Client: The target is a polymerase beta nucleotidyltransferase domain-containing protein from Bacteroidota: MIHRSLQKYLPQMISLFKKHKVKNAYVFGSAVTGNFNEKSDVDFLVNLNEGLDPVDAGEHLWDLADELEELLNRKIDLLTERSLKNPFFIKELSETKVVIYG

The starting nanobody, numbered sequentially along its chain, is: EVQLVESGGGLVQPGGSLRLSCAASGFTISLSAMSWVRQAPGKGLEWIGRITARGKTKYNPSLKSLVTISRDNSKNTLYLQMNSLRAEDTATYYCAKIDMGYFTTYDGLDALDYWGQGTTVTVSS

Here is the predicted structure of the unmutated complex.
């Protein structure tokens, strides 16, 4: 379950995900592990809909990251599942990530 | 092979301006996201800003009024324009290519996979 301070933004985050062609999205890191405070970054894992031109997909992800920062008023990191290579990190994500969209 | 070569550094007076260049080879700059980073003597790395494949820029808020990132796609070259330079802007300046898997607001140092050798800017009276 994501930290309560983020839960109030869920409707607005979902609007941003729809706007930017997101298929599914997750939160991981401190926002789901309990060591979260007002200075913590928020970590997102997202997948876009299939069939997007790669340059357009990249622009959606950059815009999404910028818009999430504005919404949440804090630093965010945004990763795609396609970029994940480290099996230990993939395992940790699968055990701790929380679905927030899709 | 990916190569990034910075140039245009040198000695400049306080209040002066300087344009740095980053010649890229081994990839197409207009299909990539790129960053500028600097390191003052004895200090850690500081992110300056980035430009996306479609040319959208974002800057470190503390440097935003001093810098402009641009590029010339026909020359496969990235630029950093710096204005109103101060002694604390003395640093080695690097351009870097952003890893496609990372999207972050302004603190993307860990997303940079290829770096140039740097060009040194000295701001001194």
């Amino acid at each position: 379950m994501i930290h309560r301070s983020l839960q109030k933004y869920l409707p607005q985050m979902i609007s941003l995900f729809k706007k930017h062609k997101v298929k599914n999205a997750y939160v991981f890191g401190s926002a789901v592990t309990g060591n979260f405070n007002e200075k913590s970054d928020v970590d997102f894992l997202v997948n876009l809909n299939e069939g997007l031109d790669p340059v357009d997909a990249g622009e959606h992800l950059w815009d999404l990251a910028d818009e999430l920062e504005e919404l949440l008023n804090r630093k965010i990191d945004l990763l795609t599942e396609r970029s994940l290579k480290n099996p230990f990190f993939i395992k940790e994500l699968s055990e701790t990530k929380v679905v927030i969209y899709g | 092979e990916v190569q990034l070569v910075e140039s245009g550094g040198g000695l400049v007076q306080p209040g002066g301006s300087l344009r740095l260049s980053c010649a890229a080879s081994g990839f197409t700059i207009s299909l990539s996201a790129m960053s500028w980073v600097r390191q003052a003597p004895g200090k850690g790395l500081e992110w300056i800003g980035r430009i996306t494949a479609r040319g959208k820029t974002k800057y470190n808020p503390s440097l935003k009024s001093l810098v402009t990132i641009s590029r010339d796609n026909s020359k496969n070259t990235l630029y950093l324009q710096m204005n109103s330079l101060r002694a604390e802007d003395t640093a080695t300046y690097y351009c870097a290519k952003i890893d496609m898997g990372y999207f972050t607001t302004y603190d993307g140092l860990d997303a940079l996979d290829y770096w140039g050798q740097g060009t040194t800017v000295t701001v001194s009276s």

Where do they meet?

Consultant: The binder's CDR2 faces an acidic helix around target Trp62, while CDR3 reaches both that helix and the target strand from Ile76 to Leu79. All structures and binding effects here come from computation rather than measurement.

Client: What does the first trial, M100D, do?

Consultant: Predicted affinity is far higher, making this the current lead. In CDR3, Met100 only grazes target Arg82, and aspartate makes no steady contact, so the contacts don't explain the gain.

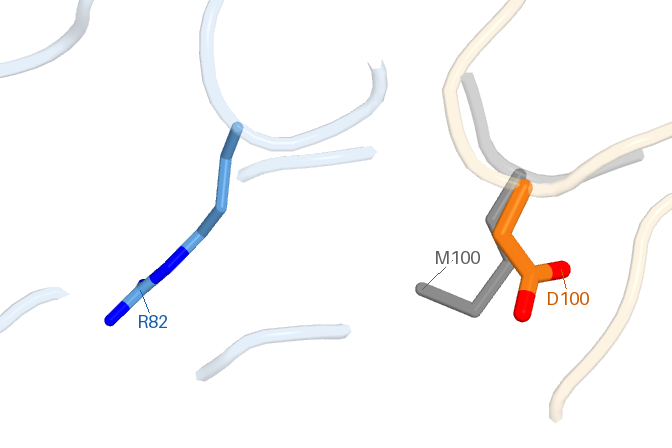
M100D beside target Arg82, with the old side chain gray, the new one orange and target residues blue. In every panel, a dashed line is a polar contact in that particular model; only those that persist from model to model count as bonds in the text.

Client: With Asp100 in place, what about F103T?

Consultant: It is strongly disfavored by the calculation. In CDR3, Phe103 rests against target Gly58, Leu61, Trp62 and Leu78. Threonine keeps the backbone hydrogen bond with Leu78 but loses Gly58, and binder Thr105 loses its bond to target Glu69. Threonine is probably too small to fill this hydrophobic site.

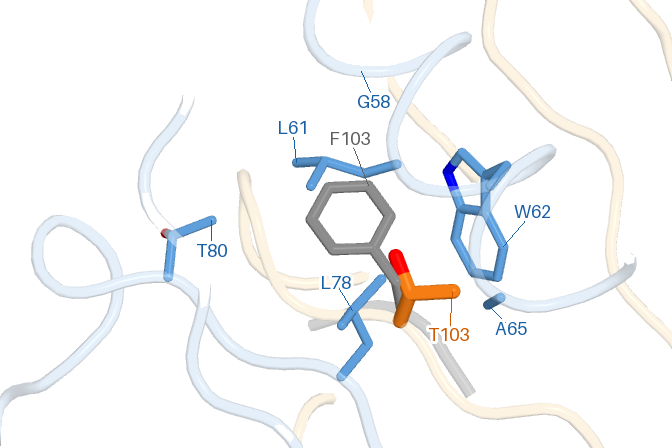
F103T among target Gly58, Leu61, Trp62 and Leu78.

Client: And A53F, in CDR2?

Consultant: That comes out behind in the prediction. Phenylalanine keeps alanine's backbone bond to target Glu59 and adds packing against Val55, Gly58 and Glu59. However, binder Arg54 loses its salt bridge to target Asp53, which may outweigh the added contact.

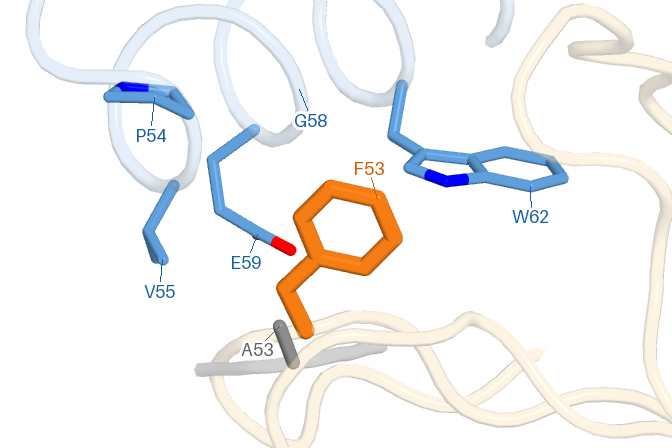
A53F near target Val55, Gly58 and Glu59.

Client: How does T105H fare?

Consultant: The predicted effect is negative. In CDR3, Thr105 hydrogen-bonds to target Glu69 and the Ile76 backbone, linking helix and strand. Histidine trades these for contacts with target Trp62 and Asp66, suggesting that a small hydroxyl-bearing side chain fits the junction better.

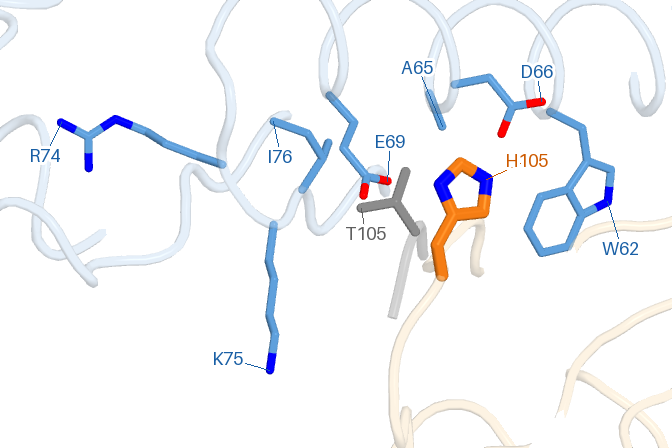
T105H with target Trp62, Asp66, Glu69 and Ile76.

Client: What happens with F103W?

Consultant: It is less likely to bind, by the model. Tryptophan retains phenylalanine's contacts, reaches target Thr80 and hydrogen-bonds to the Gly58 backbone. Those contacts don't account for the decline, though the larger ring may crowd the site.

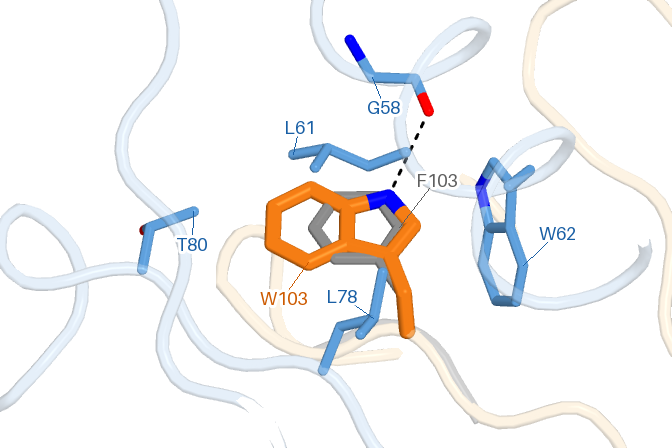
F103W among target Gly58, Leu61, Trp62, Leu78 and Thr80.

Client: What about Y106R, further along CDR3?

Consultant: Predicted affinity is about the same, so the current lead stands. Like tyrosine, arginine lies against target Lys75, and it adds a salt bridge to Glu69. Binder Asp107 also pairs with target Lys75, but binder Thr104 loses its bond to the target's Ile76 backbone, perhaps cancelling the gains.

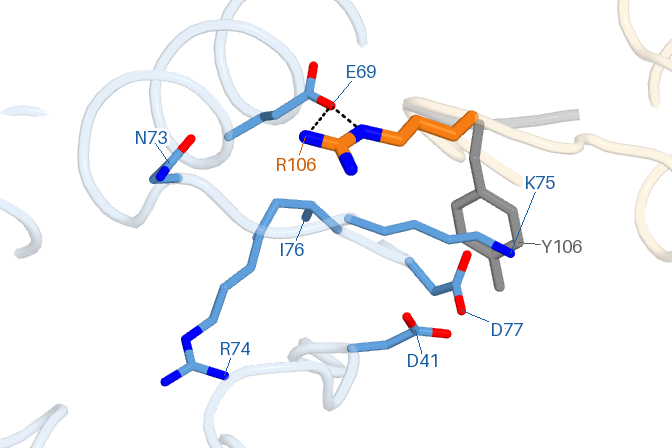
Y106R near target Glu69, Lys75 and Ile76.

Client: And Y106H?

Consultant: The calculation favors it, and it joins Asp100 in the current lead. Histidine stays against target Lys75 and adds hydrogen bonds to Asp41 and Asp77. Its compact polar ring seems to suit these carboxylates, even though binder Ala53 loses its backbone bond to target Glu59.

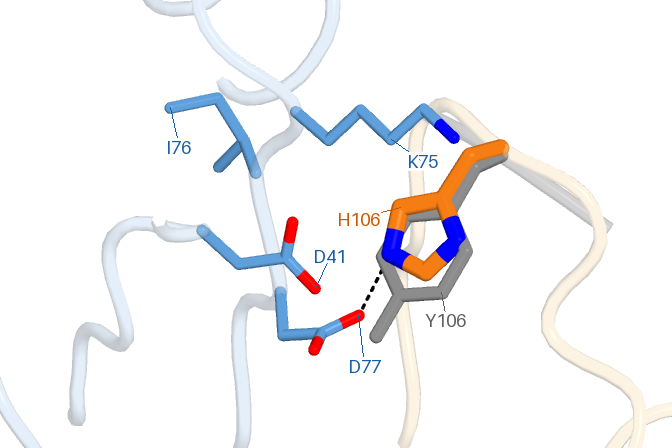
Y106H with target Asp41, Lys75 and Asp77.

Client: What does R54A do in CDR2?

Consultant: Predicted affinity is lower. Arg54 lies along target Val55 and Glu59, bonds to Glu59 through its backbone and forms a salt bridge with Asp56. Alanine keeps only the Glu59 packing, so both reach and charge probably matter.

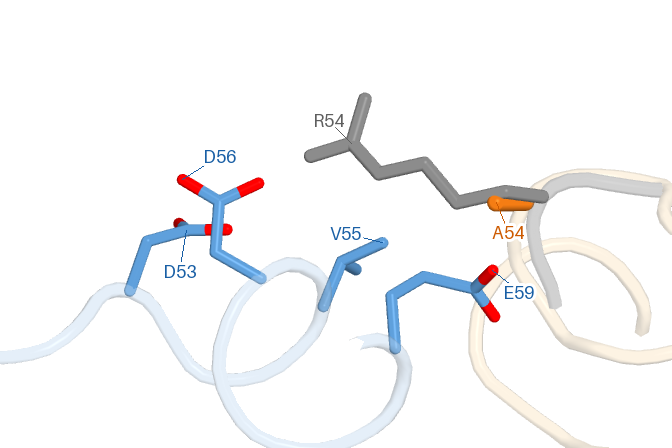
R54A near target Val55, Asp56 and Glu59.

Client: How does F103Y compare?

Consultant: It comes out roughly level in the prediction and isn't carried forward. Tyrosine preserves phenylalanine's contacts and adds packing against target Leu78, while binder Tyr102 loses touch with target Asp77. The site appears to tolerate the hydroxyl without rewarding it.

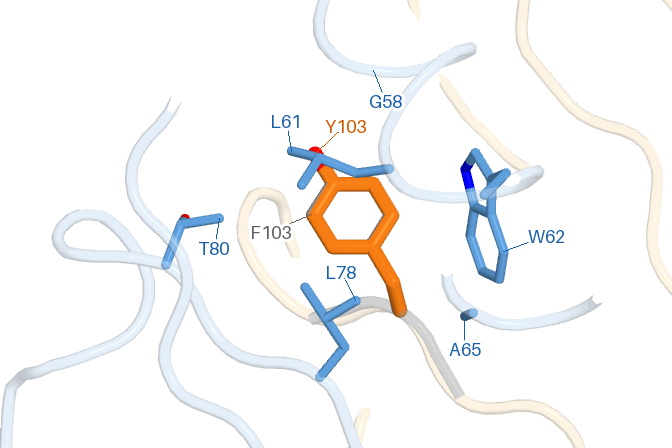
F103Y among target Gly58, Leu61, Trp62, Leu78 and Thr80.

Client: What about R54H?

Consultant: This change is disfavored by the calculation. Histidine, like alanine, touches only target Glu59, giving up Val55 and the Asp56 salt bridge. Binder Thr52 also loses its bond to target Glu59. A shorter, mostly neutral side chain seems a poor substitute for arginine here.

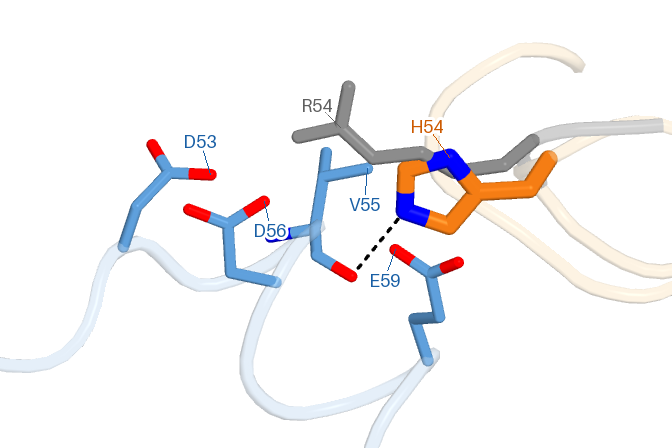
R54H beside target Val55, Asp56 and Glu59.

Client: And L31H, in CDR1?

Consultant: The predicted effect is neutral, so leucine stays. Leu31 only brushes target Val55. Histidine sits against it more fully, but that contact apparently adds little.

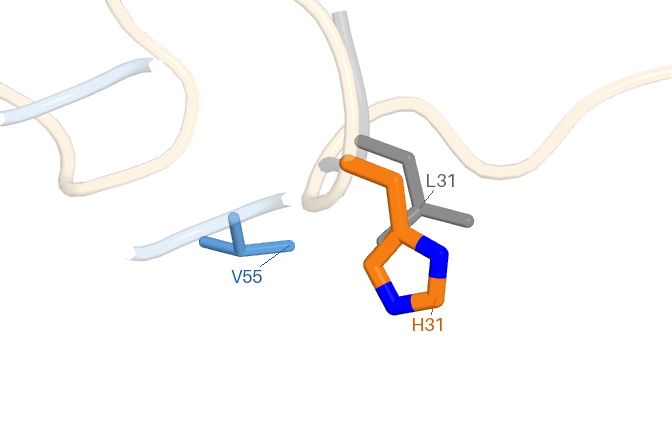
L31H beside target Val55.

Client: What comes of K56L?

Consultant: By the model, it is less likely to bind. In CDR2, Lys56 forms a salt bridge with target Asp63, whereas leucine finds no lasting partner. Binder Arg54 also shifts its salt bridge from target Asp56 to Glu59 and leaves Val55. Removing positive charge beside this acidic helix is a plausible cost.

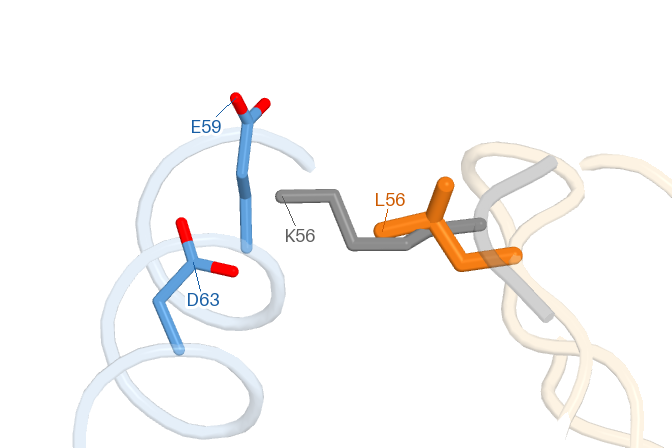
K56L near target Glu59 and Asp63.

Client: Back in CDR3, how does G101R do?

Consultant: It falls behind in the prediction. The Gly101 backbone hydrogen-bonds to target Thr80 and Ser83, while arginine merely leans on Ser83. Having no side chain may let glycine adopt the shape those bonds require.

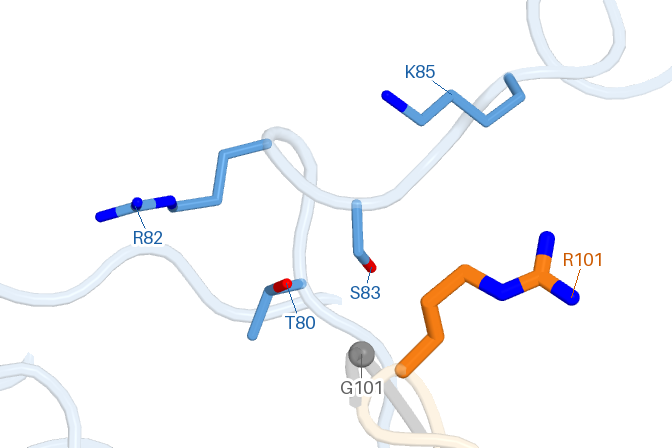
G101R with target Thr80, Arg82, Ser83 and Lys85.

Client: And T104Y?

Consultant: Its predicted effect is negative. In CDR3, Thr104 hydrogen-bonds to target Asp77 and the Ile76 backbone. Tyrosine gives up both to lie against target Trp62, probably because it is too long to place its hydroxyl where threonine's sits.

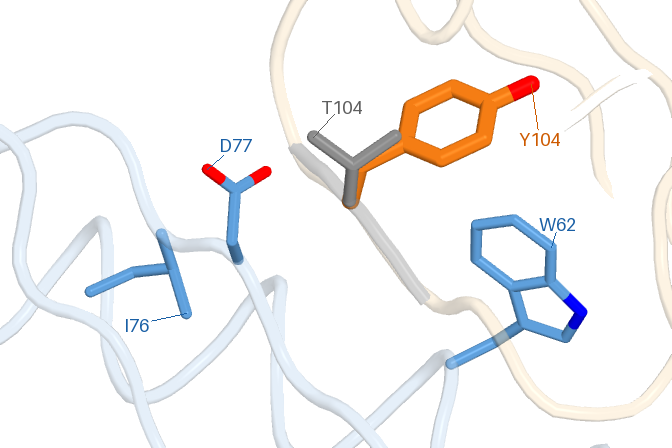
T104Y near target Trp62, Ile76 and Asp77.

Client: What about T104V?

Consultant: Predicted affinity is lower than the current lead's. Valine has nearly threonine's shape and still touches target Asp77, but its side chain cannot hydrogen-bond. That points to the hydroxyl itself as the useful feature.

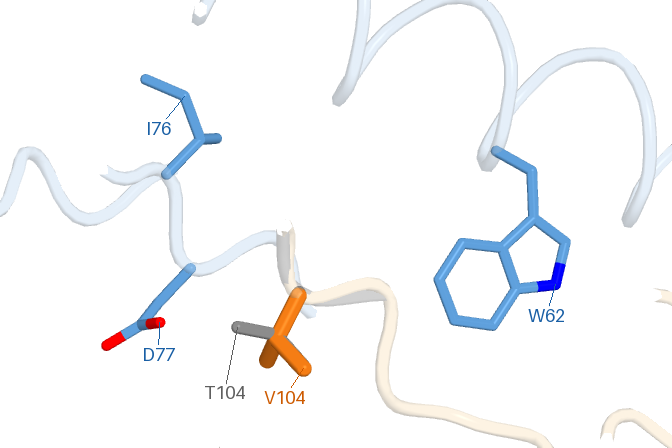
T104V near target Trp62, Ile76 and Asp77.

Client: How does G101P fare?

Consultant: It comes out far behind in the prediction. Proline touches target Ser83 but loses glycine's backbone bonds to Thr80 and Ser83. It has no amide hydrogen and restricts the backbone, which may explain why it costs more than arginine.

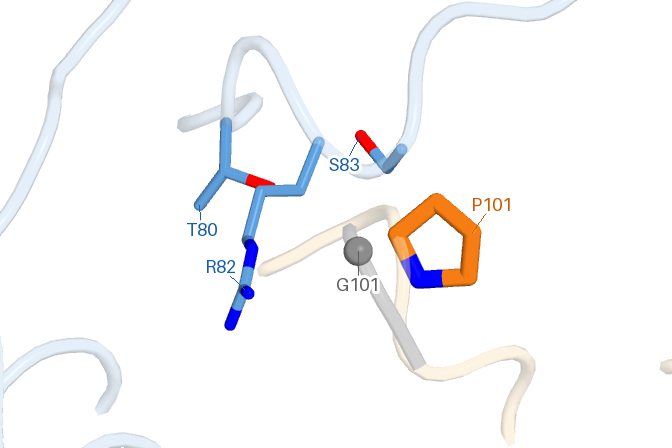
G101P with target Thr80, Arg82 and Ser83.

Client: What does T52K do in CDR2?

Consultant: The calculation disfavors it. Thr52 hydrogen-bonds to target Glu59 and rests on Trp62. Lysine keeps Trp62 but swaps the Glu59 bond for a salt bridge to target Asp63, which binder Lys56 then loses. It seems only to take over a neighbor's partner.

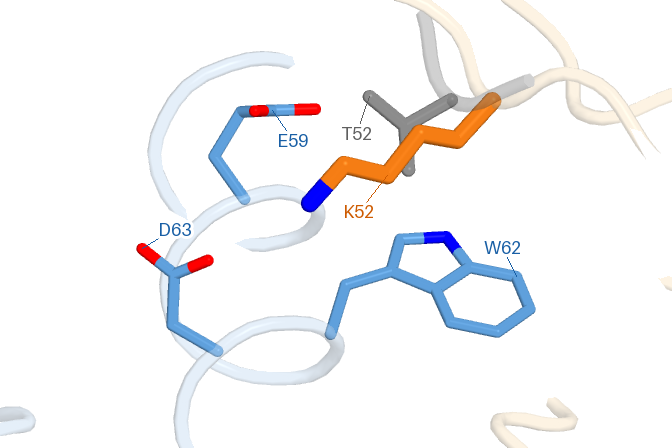
T52K beside target Glu59, Trp62 and Asp63.

Client: And T52R?

Consultant: That one is more likely to bind, by the model, and becomes the current lead. Arginine stays on target Trp62 and forms salt bridges with Glu59, Asp63 and Asp66. Binder Arg50 and Lys58 lose their bridges to target Asp66, as binder Lys56 does to target Asp63. The broad guanidinium group apparently spans the acidic patch well enough to outweigh that, as lysine's single amine may not.

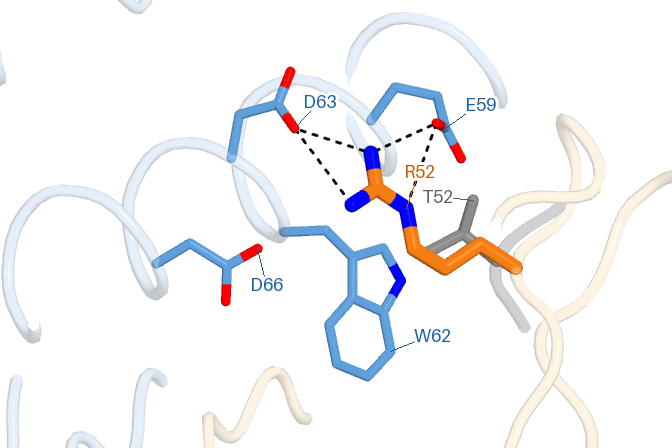
T52R with target Glu59, Trp62, Asp63 and Asp66.

Client: From there, what about R52P?

Consultant: Predicted affinity is far lower. Proline still touches target Trp62, but arginine's salt bridges vanish, and binder Asp99 loses contact with target Ser83 and Lys85. Besides removing the charge, proline may distort CDR2.

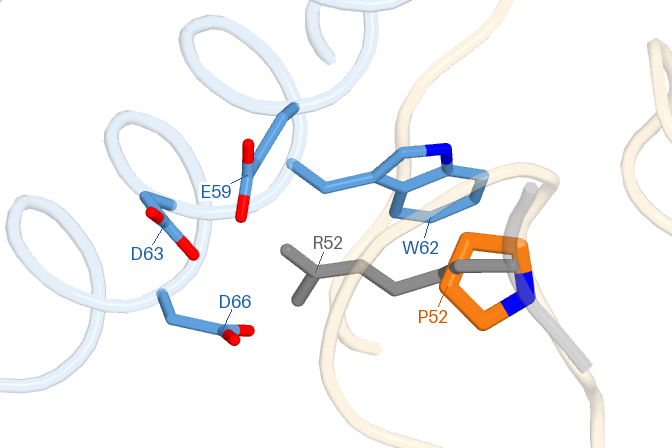
R52P with target Glu59, Trp62, Asp63 and Asp66.

Client: Which design ranks best overall?

Consultant: T52R+M100D+Y106H, which comes out far ahead of the start in the prediction and has a confidently modelled interface: EVQLVESGGGLVQPGGSLRLSCAASGFTISLSAMSWVRQAPGKGLEWIGRIRARGKTKYNPSLKSLVTISRDNSKNTLYLQMNSLRAEDTATYYCAKIDDGYFTTHDGLDALDYWGQGTTVTVSS

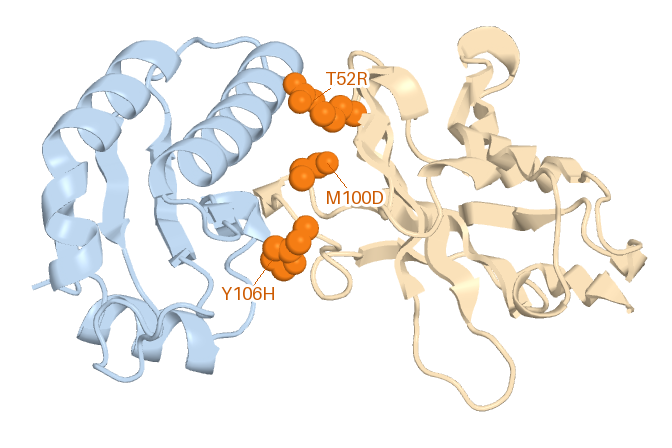
The final complex, with the target pale blue, the binder pale orange and the T52R+M100D+Y106H side chains as orange spheres.

Client: So what does this target want from a binder?

Consultant: Along the acidic helix, the predictions favor positive side chains in CDR2, particularly arginine at binder positions 52 and 54. Lysine is preferred to leucine at 56, though that comparison predates Arg52. The hydrophobic site at target Leu61 and Trp62 suits phenylalanine or tyrosine at binder position 103.

Along the target strand and the residues just beyond it, they favor precise hydrogen bonding from the binder: glycine at 101, threonine at 104 and 105, and histidine at 106. Aspartate is strongly preferred to methionine at 100, without a clear explanation in the contacts.

The predictions argue most against proline at binder positions 52 or 101 and against shrinking 103 to threonine. They also disfavor losing the hydroxyl at 104, and the bulkier replacements tried at 53, 101, 104 and 105, along with tryptophan at 103. Extra contacts alone don't ensure higher predicted affinity, especially when they displace existing hydrogen bonds or salt bridges.